# Designing a nanobody against a molybdenum cofactor carrier

The target is a molybdenum cofactor carrier protein. Its binding site combines neighboring loops with a helical surface bearing both nonpolar and acidic side chains.

Target sequence: MSLLLRKIISGGQTGADMGALVSARELRIESGGVAPKGWLTEIGPQEALLRSFGLLECEEDGYPARTRRNVIDSDGTLVIGPYRSGGTRLTVETAAQFHKPLFLVPCPDPPNAAPDPVYVDRFRTWLDHHSIQVLNVAGSRESQTSGIEEFTHAFLVVALGSAHH

Starting nanobody: DVQLVESGGGLVQAGGSLRLSCAASGFTFSSHFSYWGRQAPGKGREWVSGITGSGNRTAYASSVKGRFTISRDNAKNTLYLQMNNLKPEDTALYYCARYNRGENYGVYWGQGTQVTVSS

Co-folded model of the target and the binder:
């Protein structure tokens, strides 16, 4: 089966956002997305790093504007981990508002959690079903959910590693 | 300092087998997703196989699925790649790798071990 996925985007935050960008690079999939104005992350501005992943700077201030832009600019959004509060809640609400496909992956376990094969299979089916070419990835920042960055990377490499070509 | 040192490469005839090893140091090996990549002459690096920190999930490139087996021994901080039914197109410099959150977001790669498959 050949997936149509050609680009992975995120907002460039630590955690799920960065795990997705590194995964895209390793899988030879184009990366991108929109970073907050000022290239803001929880560890400070990261312009050079985020430009190296192909991100563009948002014209509006704050995290909410770029979060909405990344959902709207994608064919669908993958959310890793908790989504009922913060910027991840905004991601889910924006996807609903704009009728964008959404796929949720729980990450309830500490940093050594492994990707669940059931969710890997469902995610691959979801990508195919919705003909996803540009995937937005969202989830907690690393300080909120320790280990989520590597989990997101592991999930994407496992899910996409053999289907890529 | 993170170090990844590959070994076990060599010259082998088509249909043969090799087992590659990757000795890891300078980080908590069992906490990290790790994988093998390879680089054939005149080509870019390609992903081959990956394994979770605990070893409970593996993945393979379509070109090697069914022939290669990735494994790890966390007590020895060692990653393995068992390569069976080798083909001339498997000829490459093989690297182990792991995710890096630190100074440079990306993947650490070792120096590699050469695998040459003759027809």
């Amino acid at each position: 089966m050949s997936l149509l996925l050609r680009k992975i985007i995120s907002g460039g935050q630590t955690g799920a956002d960065m795990g997705a960008l590194v995964s895209a690079r390793e899988l030879r999939i184009e990366s991108g997305g929109v970073a907050p104005k000022g290239w803001l992350t929880e560890i400070g501005p990261q312009e050079a790093l985020l430009r190296s992943f192909g991100l563009l700077e948002c014209e509006e201030d704050g995290y909410p504007a770029r979060t909405r832009r990344n959902v709207i600019d994608s064919d669908g959004t993958l959310v890793i981990g908790p989504y009922r509060s913060g910027g991840t809640r905004l991601t889910v609400e924006t996807a609903a508002q704009f009728h964008k496909p959404l796929f949720l992956v729980p990450c309830p376990d500490p940093p050594n959690a492994a990707p669940d094969p059931v969710y890997v299979d469902r995610f691959r089916t979801w990508l195919d079903h919705h003909s996803i070419q540009v995937l937005n990835v969202a989830g907690s920042r690393e300080s909120q959910t320790s280990g989520i960055e590597e989990f997101t990377h592991a999930f994407l490499v496992v899910a996409l590693g053999s289907a890529h070509h | 300092d993170v170090q990844l040192v590959e070994s076990g490469g060599g010259l082998v005839q088509a249909g043969g087998s090799l087992r590659l090893s990757c000795a890891a140091s300078g980080f908590t090996f069992s906490s990290h997703f790790s994988y093998w990549g390879r680089q054939a002459p005149g080509k870019g690096r390609e992903w081959v196989s990956g394994i979770t920190g605990s070893g409970n999930r593996t993945a393979y490139a379509s070109s090697v699925k069914g022939r290669f087996t990735i494994s790890r021994d966390n007590a020895k901080n060692t990653l393995y790649l068992q390569m069976n039914n080798l083909k001339p197109e498997d000829t490459a410099l093989y690297y182990c790798a792991r995710y890096n959150r630190g100074e440079n977001y990306g993947v650490y790669w070792g120096q590699g071990t050469q695998v040459t498959v003759s027809s």

Residues are numbered sequentially along each chain, rather than by an antibody convention, and CDR1, CDR2 and CDR3 are the nanobody's variable loops. All structures and binding effects here are computed predictions, not measurements.

## Tyr105→Arg

What happens when Tyr105 in the starting nanobody's CDR3 becomes arginine?

Predicted affinity decreases sharply. The tyrosine lies against target Met18, Val22, Leu49 and Glu149, whereas the arginine design has no reliable modelled placement. Taking an aromatic ring away from a largely nonpolar patch may be the cause. The start remains the best design so far.

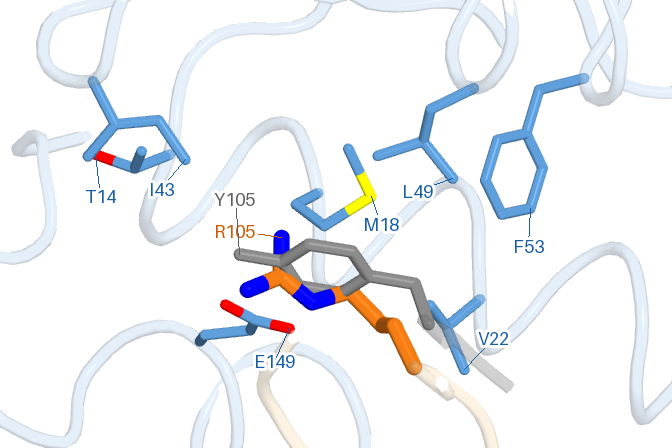
Tyr105→Arg is shown near target Met18, Val22, Leu49 and Glu149, with the old side chain gray, the new one orange and target residues blue. In every panel, a dashed line is a polar contact in that particular model; the text follows the consensus of the predictions, so the two can differ.

## Thr52→Gly/Tyr105→Arg/Val107→Thr

What if Tyr105→Arg comes with Thr52→Gly in CDR2 and Val107→Thr in CDR3?

This design is predicted to bind far better. The nanobody shifts, and Arg105 rests on target Met18 and Val22 while forming a salt bridge with Glu149. Where Val107 only touches target Glu26, Thr107 adds a hydroxyl and hydrogen-bonds to Glu26 and His153.

Gly52 gives up threonine's packing against target Ala114, but binder Gly53 and Arg57 gain hydrogen bonds to the target backbone at Asn112 and Ala114, respectively. The separate contributions are unresolved, and all three replacements carry forward.

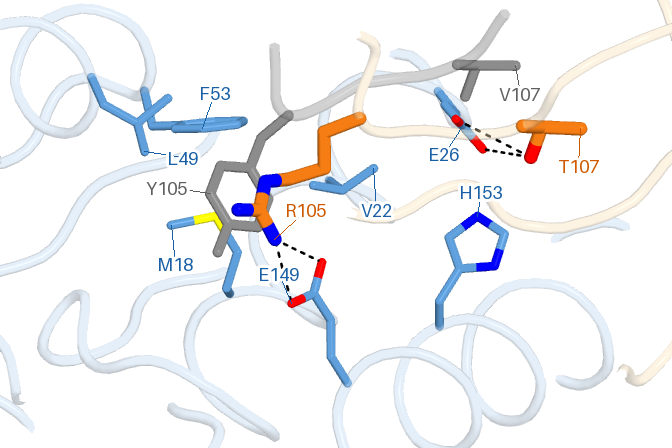
Tyr105→Arg/Val107→Thr is shown with target Met18, Val22, Glu26, Glu149 and His153.

## Arg105→Tyr

With Gly52 and Thr107 in place, how does returning binder position 105 to tyrosine compare?

It is predicted to weaken binding. Tyrosine reaches target Leu49 again but cannot form the salt bridge to Glu149. Binder Thr107 also loses its backbone hydrogen bond to target Glu26, and binder Arg45 approaches the similarly charged target Arg28. The preference at 105 apparently depends on the surrounding residues, and arginine stays.

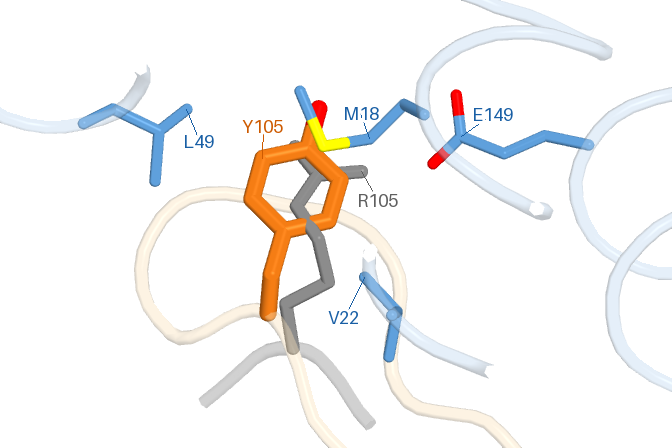
Arg105→Tyr appears beside target Met18, Val22, Leu49 and Glu149.

## Arg57→Ser

What does shortening Arg57 in CDR2 to serine do?

Predicted affinity increases. Serine keeps the hydrogen bond to the backbone of target Ala114 without arginine's packing against Ala114 and Asp116. Elsewhere, binder Arg105 settles against target Glu149, while binder His32 loses its hydrogen bond to target Glu150. A short side chain may hold the loop at less cost in flexibility. Ser57 joins the best design so far.

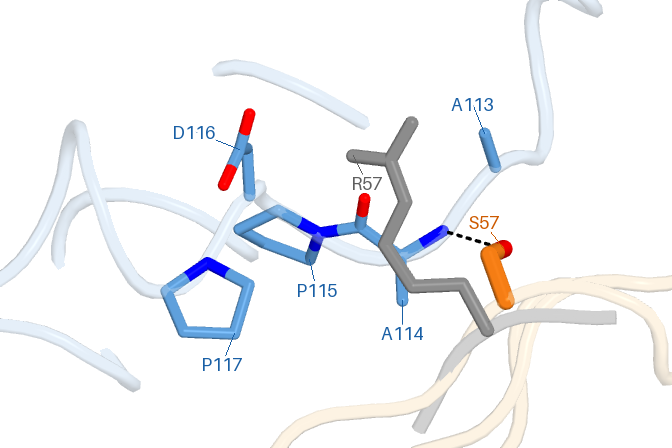
Arg57→Ser is drawn with the target loop from Ala113 to Pro117.

## Tyr99→Asp

How does the nanobody fare with aspartate in place of CDR3's Tyr99?

It is predicted to bind far worse, and no dependable complex emerges. Tyr99 lies against target Val22, Glu149, Glu150 and His153 and hydrogen-bonds to Glu149. Aspartate probably leaves much of that space empty while bringing negative charge toward the glutamates. Tyr99 is kept.

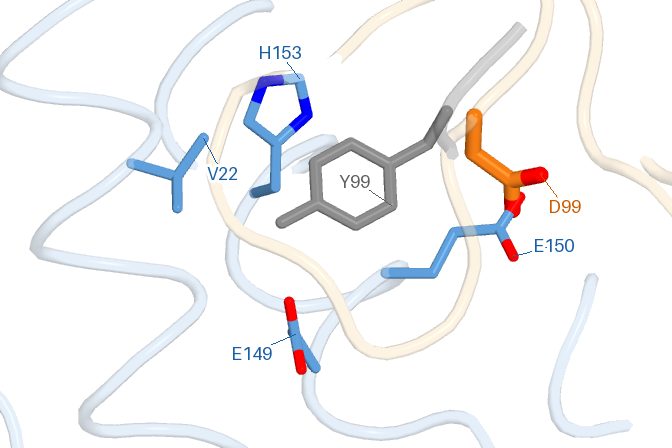
Tyr99→Asp is overlaid on the earlier design's pose, near target Val22, Glu149, Glu150 and His153.

## Gly52→Ser

What follows from replacing Gly52 in CDR2 with serine?

Predicted affinity decreases greatly. Both residues only graze the target loop, but with serine, binder Ser31 and Gly53 lose their backbone hydrogen bonds to target Asn112. Glycine's lack of a side chain may allow a backbone shape or close approach that positions these neighbors. Gly52 stays.

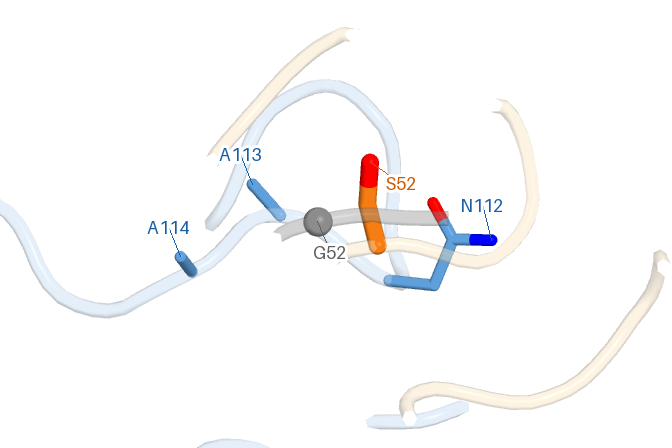
Gly52→Ser is shown beside target Asn112, Ala113 and Ala114.

## Phe33→Val/Tyr35→Glu/Ile51→Gln

What is the effect of Phe33→Val and Tyr35→Glu in CDR1, together with Ile51→Gln in CDR2?

The combination is predicted to weaken binding severely and is dropped. Beforehand, Phe33 covers target Ala114, Pro115 and Ala154, Tyr35 brushes target His153, and Ile51 has no consistent target contact. The new design cannot be placed with confidence. Lost aromatic packing is a plausible cause, though no single replacement can be blamed.

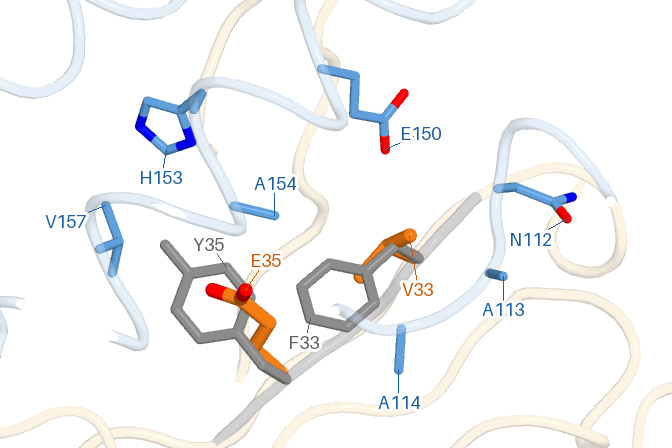
Phe33→Val/Tyr35→Glu is overlaid on the earlier design's pose, near target Ala114, His153, Ala154 and Val157.

## Gly52→Leu/Gly106→Ser/Thr107→Pro

How do Gly52→Leu in CDR2 and Gly106→Ser and Thr107→Pro in CDR3 act together?

Predicted affinity decreases. The nanobody moves, and Leu52 meets target Pro115 and Val158, while binder Phe33 leaves target Ala114 and Pro115. Position 106 makes only glancing contact either way. Proline has neither a hydroxyl nor a backbone NH, and Thr107's hydrogen bonds to target Glu26 and His153 disappear. The losses seem to outweigh the new packing, and none of these replacements is kept.

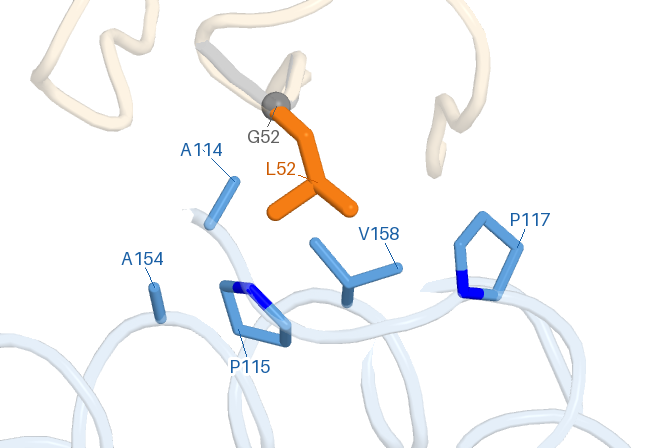
Gly52→Leu is shown near target Pro115 and Val158, with the old binder overlaid on the new pose.

## Arg101→Pro

What happens when CDR3's Arg101 becomes proline?

Predicted affinity is essentially unchanged. Arginine lies against target Glu142 and Glu149, forming a salt bridge with the latter, which proline hardly reaches. Meanwhile, binder His32 gains a hydrogen bond to target Glu150, and binder Trp47 meets target Gly161. Either these gains compensate or the salt bridge contributes little. The best design so far retains Arg101.

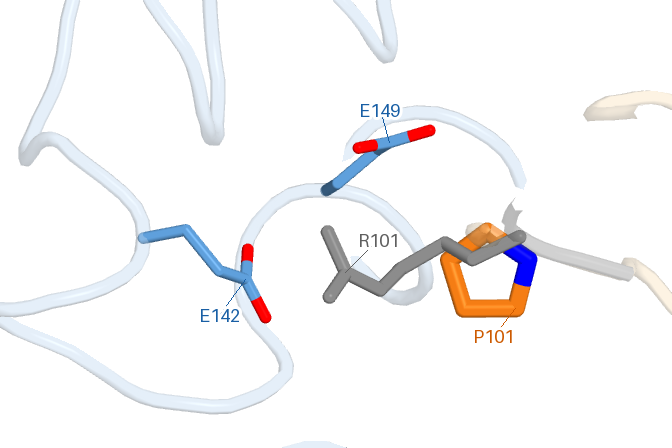
Arg101→Pro appears with target Glu142 and Glu149.

## Ser57→Val

How does valine compare with Ser57 in CDR2?

The valine design is predicted to bind worse. Serine hydrogen-bonds to the backbone of target Ala114, whereas valine makes no lasting contact, and binder Ser31 also loses its bond to target Asn112. Since both arginine and serine make the Ala114 bond, hydrogen bonding seems to matter here beyond small size. Ser57 remains.

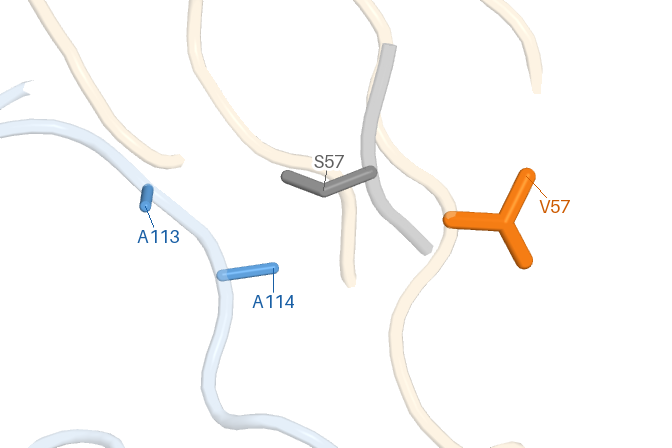
Ser57→Val is drawn next to target Ala113 and Ala114.

## Ser30→Asn/Thr58→Trp/Arg101→Glu

What comes of one replacement in each CDR, namely Ser30→Asn, Thr58→Trp and Arg101→Glu?

Predicted affinity decreases steeply, leaving no trustworthy bound arrangement. Ser30 only skims target Asn112, as Thr58 does target Ala114 and Pro117. Because proline is tolerated at 101, losing arginine is unlikely to be the whole explanation. Glutamate may be repelled by target Glu142 and Glu149, or the bulky tryptophan may crowd the loop. All three are discarded.

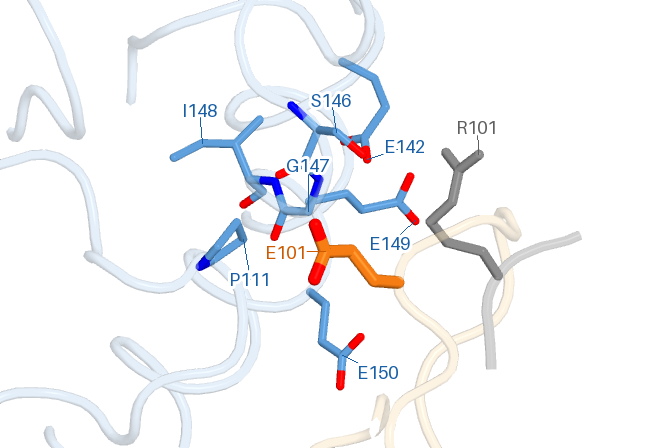
Arg101→Glu is overlaid on the earlier design's pose, near target Glu142, Glu149 and Glu150.

## Arg105→Val

What does valine do in place of Arg105 in CDR3?

It is predicted to strengthen binding. Valine gives up arginine's contacts with target Val22 and Glu149, including the salt bridge, and nestles against Met18 and Leu49. Binder His32 and Tyr35 gain hydrogen bonds to target Glu150 and Glu26, respectively, although binder Arg101 loses its salt bridge to target Glu149 and binder Thr107 its backbone bond to target Glu26.

Tyrosine also reaches target Leu49 yet trails arginine in a similar setting, so valine's advantage may lie in being compact as well as nonpolar. Val105 carries forward.

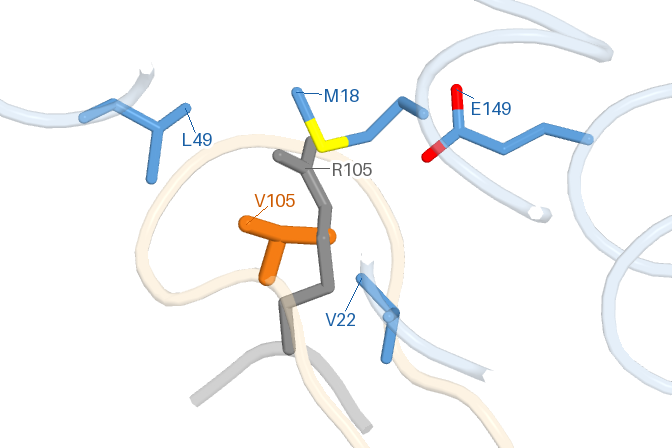
Arg105→Val is shown among target Met18, Val22, Leu49 and Glu149.

## Gly52→Thr/Arg101→Lys/Thr107→Tyr

What if Gly52→Thr in CDR2 accompanies Arg101→Lys and Thr107→Tyr in CDR3?

This design is predicted to bind much worse, with no well-defined position on the target. Lysine preserves the charge with which Arg101 now pairs with target Glu142. Threonine at 52 may disturb the neighboring backbone bonds, as serine does, and tyrosine may be too large to copy Thr107's bonds to target Glu26 and His153. These effects cannot be separated, and the best design so far stands.

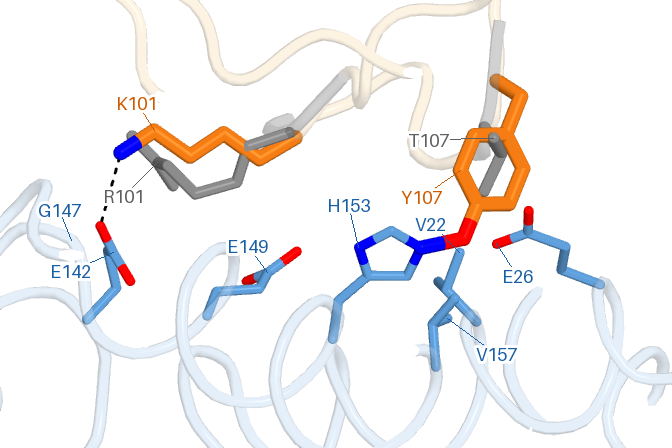
Thr107→Tyr/Arg101→Lys appears with target Glu26, Glu142, Glu149 and His153.

## Tyr35→Phe

What changes when Tyr35 in CDR1 becomes phenylalanine?

Predicted affinity decreases. Tyr35 now hydrogen-bonds to target Glu26 and lies against Glu26, His153 and Val157, whereas phenylalanine keeps only the His153 contact. Binder Val105 also parts from target Leu49. The two side chains differ only by a hydroxyl, which probably anchors the ring. Tyr35 is retained.

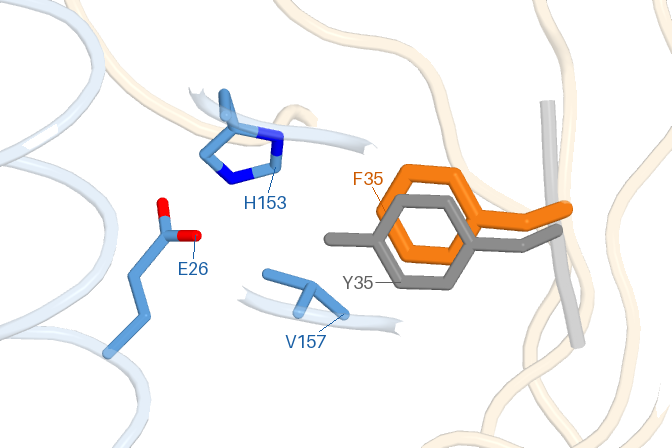
Tyr35→Phe is drawn with target Glu26, His153 and Val157.

## Tyr35→Ile/Tyr99→Ser/Thr107→Tyr

How does the nanobody respond to Tyr35→Ile in CDR1 with Tyr99→Ser and Thr107→Tyr in CDR3?

These replacements are predicted to weaken binding greatly, and the bound structure becomes uncertain. The replaced residues all contact target His153 and between them hydrogen-bond to target Glu26 and Glu149. Removing rings at 35 and 99 while adding one at 107 probably disrupts this cluster, though each replacement's share is unknown. None is kept.

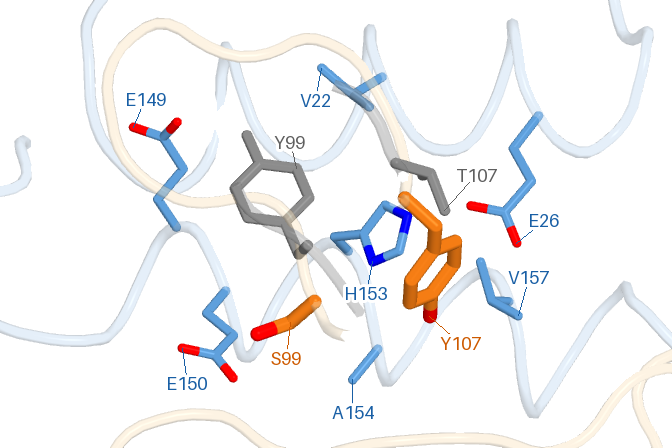
Thr107→Tyr/Tyr99→Ser is overlaid on the earlier design's pose, near target Glu26, Glu149 and His153.

## Thr52→Gly/Arg57→Ser/Tyr105→Val/Val107→Thr

Which design ranks highest overall?

The nanobody with Gly52, Ser57, Val105 and Thr107 does. It is predicted to bind far better than the start, through a confidently modelled interface.

Final nanobody: DVQLVESGGGLVQAGGSLRLSCAASGFTFSSHFSYWGRQAPGKGREWVSGIGGSGNSTAYASSVKGRFTISRDNAKNTLYLQMNNLKPEDTALYYCARYNRGENVGTYWGQGTQVTVSS

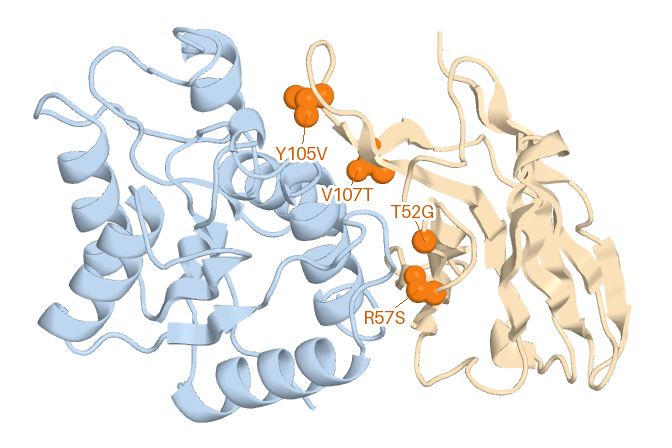
The whole final complex shows the target in pale blue and the binder in pale orange, with side chains that differ from the start as orange spheres.

What does this target want from a binder?

On the target's helices, the predictions favor side chains that combine packing with hydrogen bonding. Binder Tyr99 does this at target Glu149, and binder Tyr35 and Thr107 do it around target Glu26 and His153, although Thr107 is never varied alone. With Gly52 and Thr107 present, a compact, nonpolar valine at binder position 105 suits target Met18 and Leu49.

At the target loop around Asn112 and Ala114, the predictions favor glycine at binder position 52 and a small hydrogen-bonding residue at 57. Binder Phe33 and framework Trp47 add aromatic packing near target Ala154 and Val157, respectively.

The predictions disfavor adding a side chain at binder position 52, removing the hydroxyl at 35, and placing valine at 57 or aspartate at 99. Combined replacements also cast doubt on glutamate at 101 and on proline or tyrosine at 107. Despite the site's acidity, a close fit and well-placed hydrogen bonds appear to matter more than salt bridges to target Glu149.